Researcher: The surface our nanobody covers is a patch of helices and loops on an AlpA family phage regulatory protein from Gammaproteobacteria.

The target sequence is: MLNTTPTPTEILKQYAESERFCREAERKRITTLSRSQAWQLEKQGRFPKRRKIGNTNVWLLSDLLYWIAQQEEV

The starting binder is: QVQLQESGGGLVQPGGSLRLSCAASGSISRIFNMGWYRQAPGKQRELVAAIYINGKTRYADSVKGRFTISRDNAKNTVYLQMNSLKPEDTAVYYCTAFILRSDENYWGQGTQVTVSS

A model of the two together, with the target as the first chain:
């Protein structure tokens, strides 16, 4: 790490992205997790909490990118 | 804007190995992740393995330890090494690619893998 947690700005810059909300379909494409897999991980505190805009579930792009960065390499 | 071409499928006996390849062309510099999905007759399509632009990988529980995904950036090709194959691995395997902000994944046409004694 050791234990260097990137800020949202730092992780977005790594991917040349700006902050935005991602809906379910894009969340799935970014993380390759099914809806149920994401839900189970969220309940375990191992996936970013979803947010609501109206009736739509969304996730911050920086949260999704951070989650990817925490996955171990094979 | 991305074209995907799979190869390497076939018939193999249980315990055997196969290596699938997926060559990407077109707007490849924008690919965020690539991966393999599979669909067996009568079953839903499921993730097998994915590799992200930063090199991190993800595997379905059913293939961990037996399958390895890798990427050759010089050839814009993703590989799936499948070892210790079981009859349950029989399926059509599809290569996929995703570009951020796109409305859907790009998909190859699929390659058949059959594991039978």
């Amino acid at each position: 790490m050791l234990n260097t947690t990137p800020t949202p700005t730092e992780i977005l810059k790594q991917y040349a992205e700006s902050e935005r909300f991602c809906r379910e379909a894009e969340r799935k494409r970014i993380t390759t997790l099914s809806r149920s897999q994401a839900w189970q991980l969220e309940k375990q505190g191992r996936f970013p909490k979803r947010r609501k805009i109206g009736n739509t579930n969304v996730w911050l792009l920086s949260d999704l990118l951070y989650w990817i960065a925490q996955q171990e390499e094979v | 804007q991305v074209q995907l071409q799979e190869s390497g499928g076939g018939l193999v006996q249980p315990g055997g190995s196969l290596r699938l390849s997926c060559a990407a062309s077109g707007s490849i510099s924008r690919i965020f992740n690539m991966g393999w999905y599979r669909q067996a007759p009568g079953k839903q399509r499921e993730l097998v393995a994915a590799i992200y632009i930063n090199g991190k990988t993800r595997y379905a529980d059913s293939v961990k330890g037996r399958f390895t995904i890798s990427r050759d950036n010089a050839k814009n090709t993703v590989y799936l090494q499948m070892n210790s194959l079981k009859p349950e691995d029989t399926a059509v395997y599809y290569c996929t690619a995703f570009i951020l902000r796109s409305d859907e994944n790009y998909w190859g046409q699929g390659t058949q893998v059959t594991v039978s004694s």

Modeller: The structures and outcomes here are all computed, with each design judged at its predicted interface and nothing measured. Numbering runs sequentially along each chain, without an antibody scheme. Each trial alters the best binder so far, the reference, and is compared with it.

Researcher: What happens with A50V and N54W in CDR2?

Modeller: A50 rests against target T32, and N54 hydrogen-bonds to target Y15. The pair is inferior by the score and yields no reliable pose. Added bulk may crowd either site.

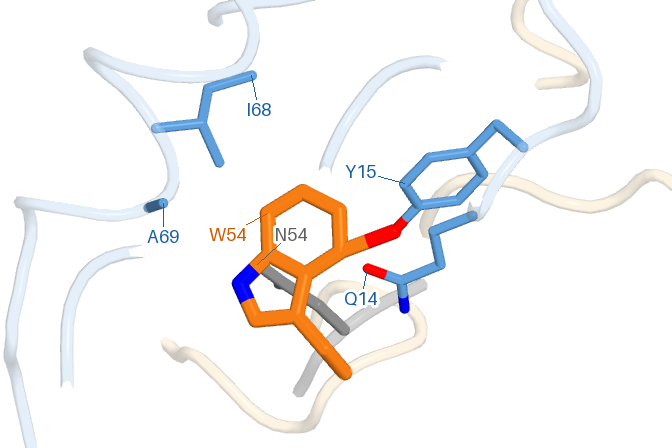
N54W near target Y15, I68 and A69, with the old side chain gray, the new orange and target residues blue. These views use one predicted model apiece and draw its polar contacts as dashes; the text goes by what most predictions agree on, which may be fewer bonds.

Researcher: And G55P in CDR2 with R101F in CDR3?

Modeller: G55 has no steady partner. R101 forms a salt bridge with target E17, lies near target R20 and bonds through its backbone to target E26. The calculation disfavors this trial, leaving the binder's placement uncertain. Proline may strain the loop, and phenylalanine cannot form a salt bridge.

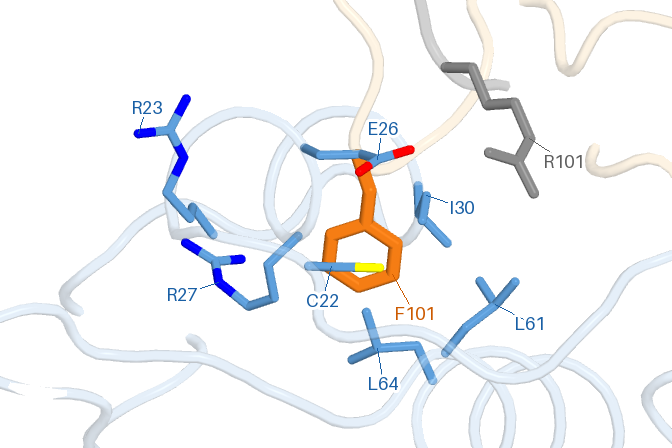
R101F, overlaid on the earlier pose, near target R23, E26 and I30.

Researcher: What about R58N in CDR2?

Modeller: R58 lies against target L33 and hydrogen-bonds to target Q37. Predicted affinity is higher, so this becomes the reference. N58 bonds to target T32, and binder T57 gains a backbone bond with target E72, although binder R101 loses its salt bridge. The shorter side chain may let CDR2 settle closer.

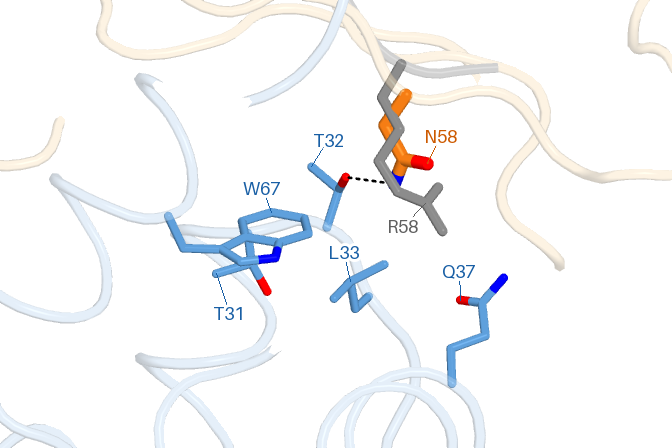
R58N with target T32, L33 and Q37.

Researcher: How do F32L in CDR1 and N54D fare?

Modeller: F32 nestles among target Y15, I30, L65 and I68, while N54 now only grazes the target around Y15. The variant comes out far behind in the prediction, with no dependable pose. Leucine may underfill that hydrophobic patch, though the new charge could also contribute.

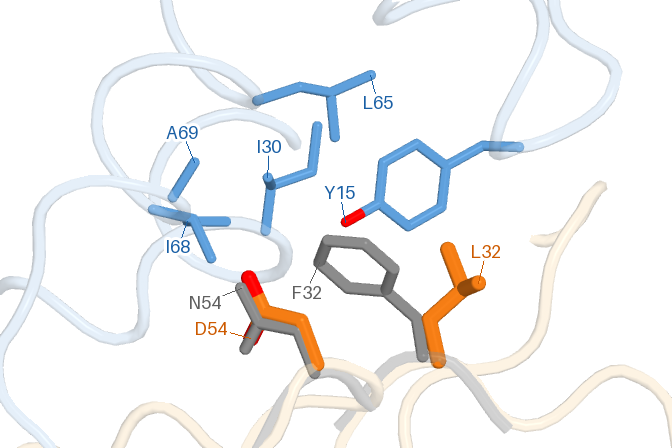
F32L and N54D, overlaid on the earlier pose, near target Y15, I30 and I68.

Researcher: And N58H with R101Y?

Modeller: N58 bonds to target T32, and R101 brushes target A16 and E17. Together the changes are predicted to be harmful. H58 reaches target W67 and Q71, and Y101 bonds to target E17, but binder F32 and F98 lose hydrophobic contacts. Those losses may outweigh the gains.

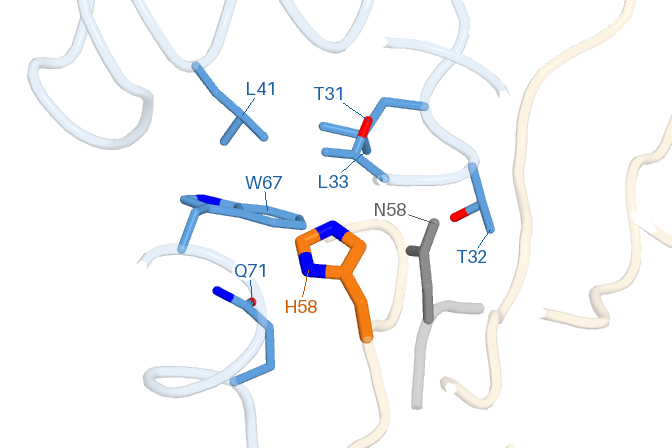
N58H with target T32, W67 and Q71.

Researcher: What of N33L in CDR1 and F98Y in CDR3?

Modeller: N33 hydrogen-bonds to the backbone of target R29 and I30, and F98 leans on both residues. The pair is superior by the score and carries forward. Y98 keeps those contacts, while binder L33 touches only lightly. In CDR2, Y52 trades its bond to target T32 for one to the target I30 backbone, and N54 and G55 bond to target Y15 and V74, respectively. This rearrangement may explain the gain, but neither change can be credited alone.

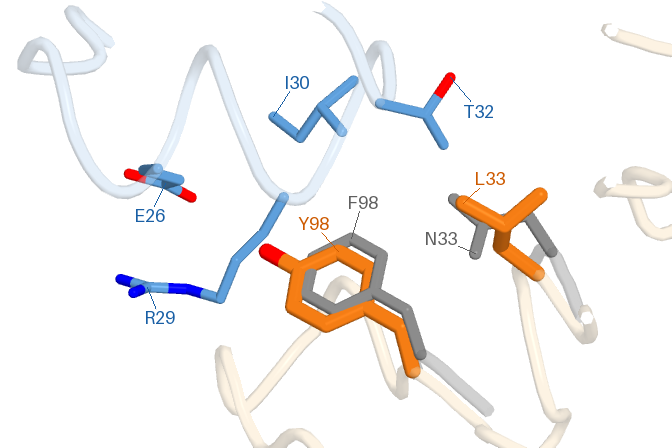
F98Y and N33L with target R29, I30 and T32.

Researcher: What do L100W and N105G do in CDR3?

Modeller: L100 contacts target E17 and I30, with a backbone bond to target R20, and N105 sits against target R29. Predicted affinity is far lower, and no convincing pose emerges. Tryptophan may be too large, or glycine may loosen the loop.

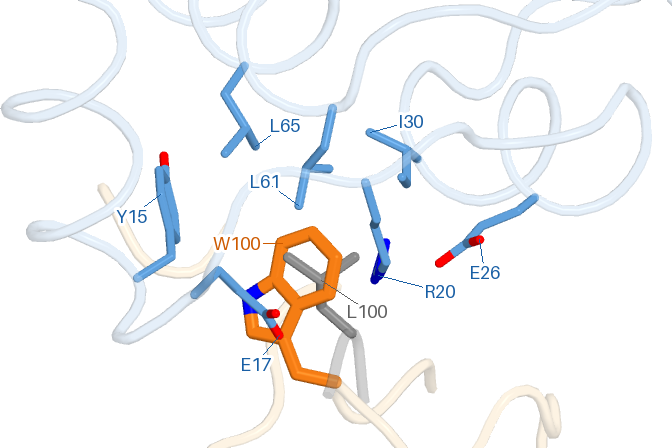
L100W with target E17, R20 and I30.

Researcher: And R30S in CDR1 with N105Q?

Modeller: Binder R30 skims target Q14, Y15 and A16, and N105 meets target R29. The calculation favors this pair, which joins the reference. S30 has no stable contact and Q105 still meets target R29, so the contacts leave the gain unexplained.

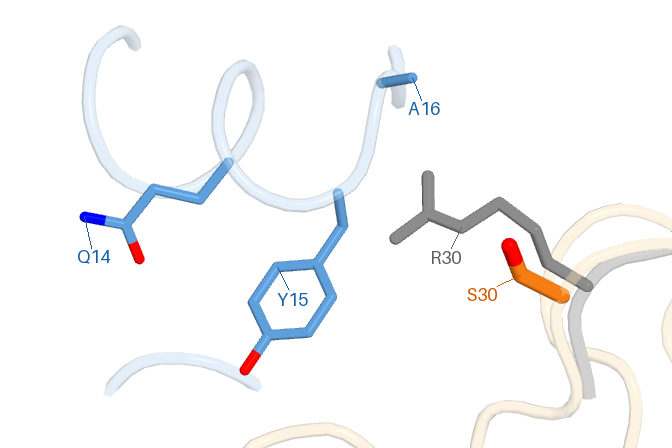
R30S with target Q14, Y15 and A16.

Researcher: What does G55N do?

Modeller: G55 shares a backbone hydrogen bond with target V74. The change is predicted to be harmless, without a gain, so glycine stays. N55 keeps the bond, presumably because it needs no side chain.

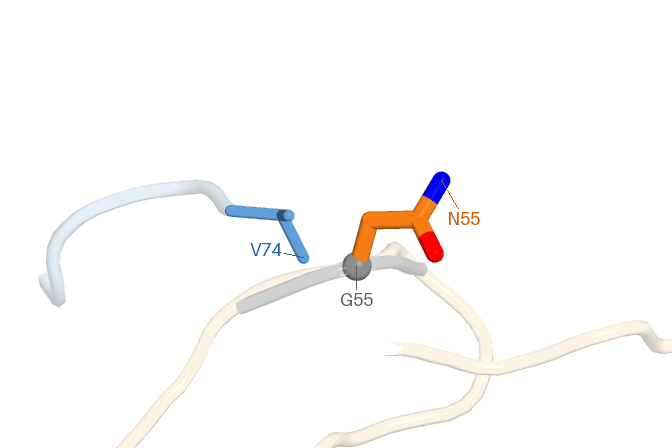
G55N with target V74.

Researcher: And I53V in CDR2?

Modeller: I53 only grazes target Y15. The designs are about level by the score, and the reference stands. Valine grazes it too, and binder N58 gains a bond to the target T31 backbone. The missing carbon probably contributes little.

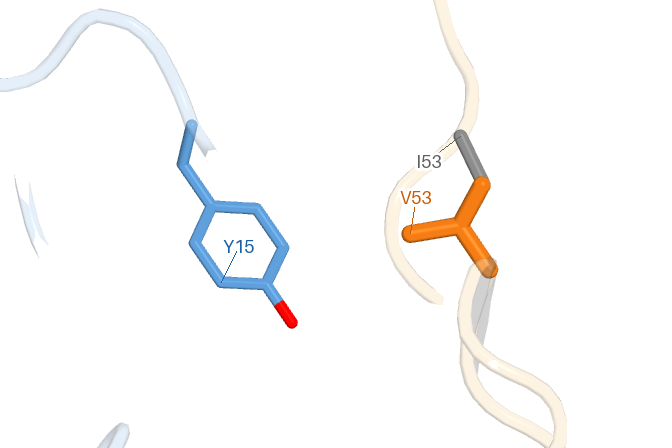
I53V with target Y15.

Researcher: How about Y52I with D103R in CDR3?

Modeller: Y52 bonds to the backbone of target I30 and T31 and rests on target I68. D103 lies against target E26 and forms a salt bridge with target R29. The calculation strongly disfavors the pair and finds no trustworthy pose. Either could be responsible: isoleucine lacks the hydroxyl, and arginine may repel target R29.

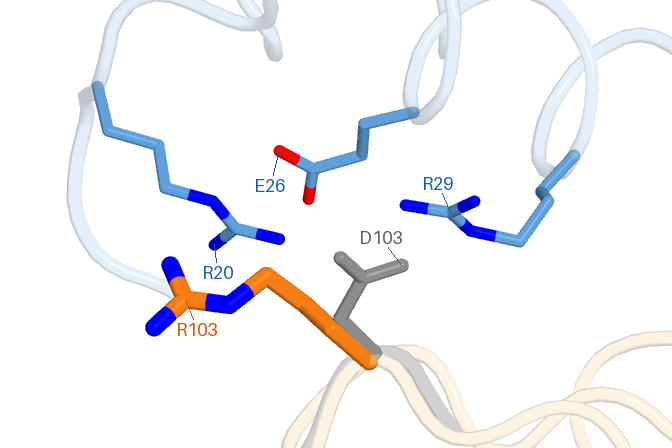
D103R, overlaid on the earlier pose, near target R20, E26 and R29.

Researcher: What about G55K?

Modeller: G55 has that backbone bond to target V74. Predicted affinity is about the same, and the reference is kept. Lysine merely brushes target E72, E73 and V74, suggesting that the bond is dispensable.

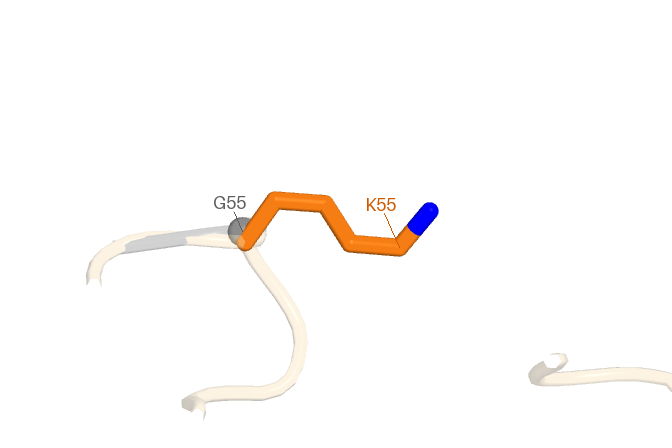
G55K, with no target residue close enough to draw.

Researcher: And T57M with Y98W?

Modeller: T57 hydrogen-bonds to the target E72 backbone and touches target V74, while Y98 covers target R29 and I30. This trial is far inferior by the score, with the pose unresolved. Methionine lacks threonine's hydroxyl, and tryptophan may overfill its site.

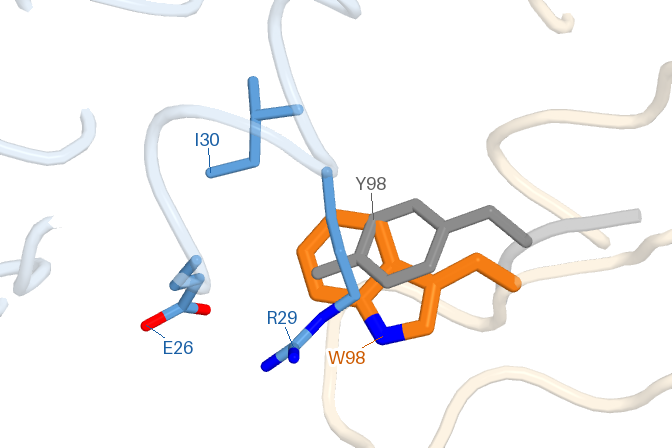
Y98W with target E26, R29 and I30.

Researcher: What follows from Y52K and T57V?

Modeller: Both old residues bond to target backbone, Y52 at I30 and T31, and T57 at E72. The pair is predicted to be very harmful. K52 still touches target I68, but V57 only skims target E73, those bonds vanish, and binder K56 loses target I68 and A69. Removing both hydroxyls probably unseats CDR2.

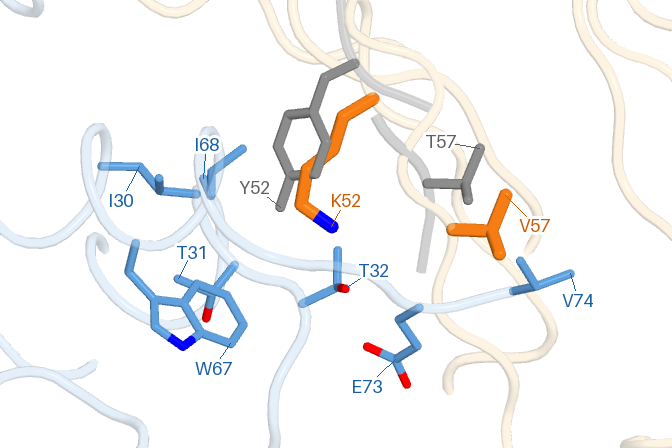
Y52K and T57V with target I30, T31, I68 and E73.

Researcher: And the binder's L33M with I51F in CDR2?

Modeller: Binder L33 now rests on target T32, and I51 on target V74. In the prediction, the variant falls far behind. M33 makes only glancing contact, and F51 retains target V74. Binder Y52 and I53 gain contacts, but binder K56 loses its packing against target I68 and A69. The new shapes may displace CDR2.

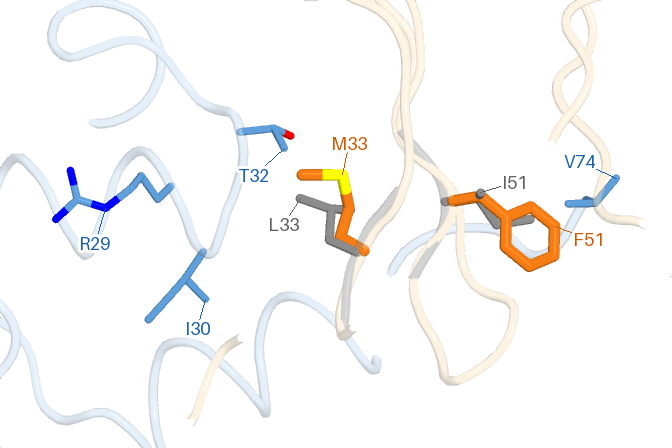
L33M and I51F with target R29, T32 and V74.

Researcher: What does L100V do alone?

Modeller: L100 lies against target E17 and I30. Predicted affinity is much lower. Valine keeps target I30 and makes a backbone bond to target R20, but loses target E17, so leucine's reach seems to matter.

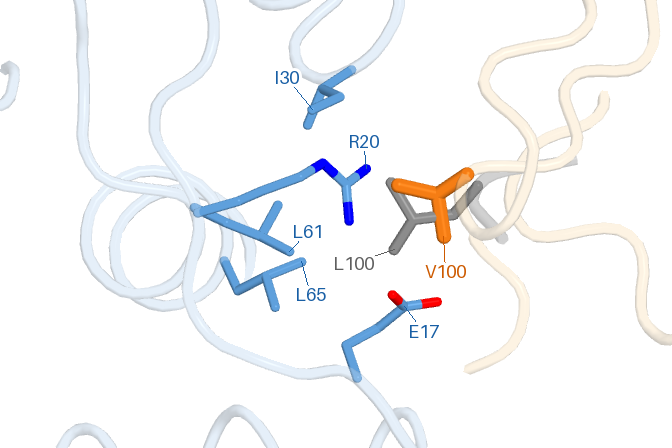
L100V with target E17, R20 and I30.

Researcher: And Y52K with R101Y?

Modeller: Y52 bonds to the target backbone at I30 and T31, and R101 now does so at A16. The calculation heavily disfavors the combination and cannot place it confidently. Losing the Y52 bonds is a plausible cause, though no trial isolates it.

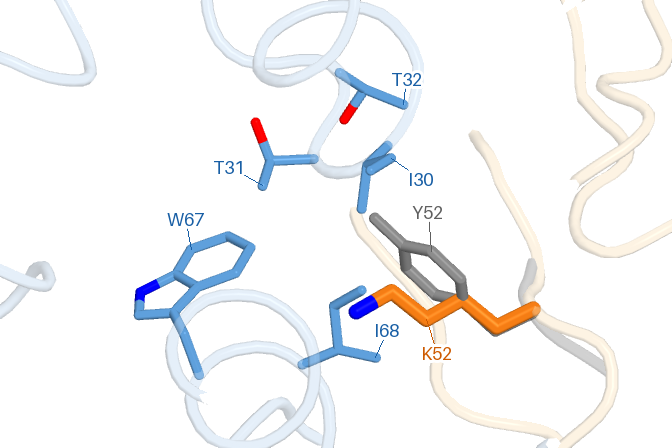
Y52K, overlaid on the earlier pose, near target I30, T31 and I68.

Researcher: What about Y98N?

Modeller: Y98 lies across target R29 and I30. By the score, the change is greatly inferior, with no settled pose. Asparagine is probably too small and polar to replace the ring.

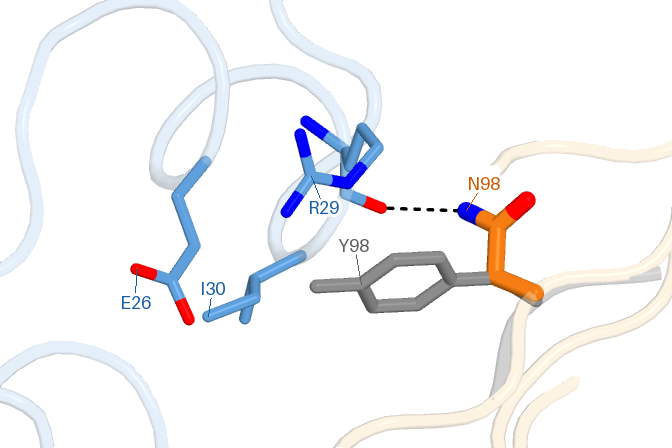
Y98N with target E26, R29 and I30.

Researcher: Which design is best overall?

Modeller: The one carrying R30S, N33L, R58N, F98Y and N105Q comes out far ahead of the start in the prediction, with a confidently modelled interface.

Its sequence is: QVQLQESGGGLVQPGGSLRLSCAASGSISSIFLMGWYRQAPGKQRELVAAIYINGKTNYADSVKGRFTISRDNAKNTVYLQMNSLKPEDTAVYYCTAYILRSDEQYWGQGTQVTVSS

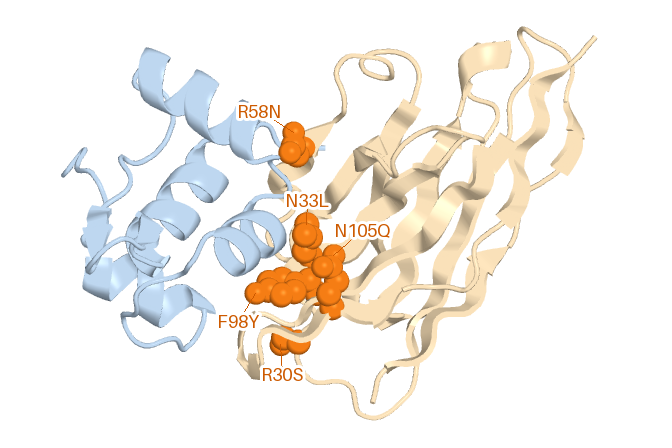
The final complex, with the target pale blue, the binder pale orange and side chains that differ from the start as orange spheres.

Researcher: What does this target want from a binder?

Modeller: The predictions favor hydrophobic cover around target I30, supplied by the rings of binder F32 and Y98 and the reach of L100. In CDR2 they favor hydrogen bonding, from the Y52 and T57 hydroxyls to target backbone and from a compact N58 to target T32, with K56 lying along the target's C-terminal stretch. Binder L33 rests on target T32, while acidic D103 and polar Q105 meet target R29. Binder positions 53 and 55 tolerate some variation.

They disfavor shrinking binder position 98 to asparagine or 100 to valine. Paired changes give less certain warnings against losing the ring at 32 or 52, reversing the charge at 103, placing proline at 55, or adding bulk at 51, 54, 98 or 100.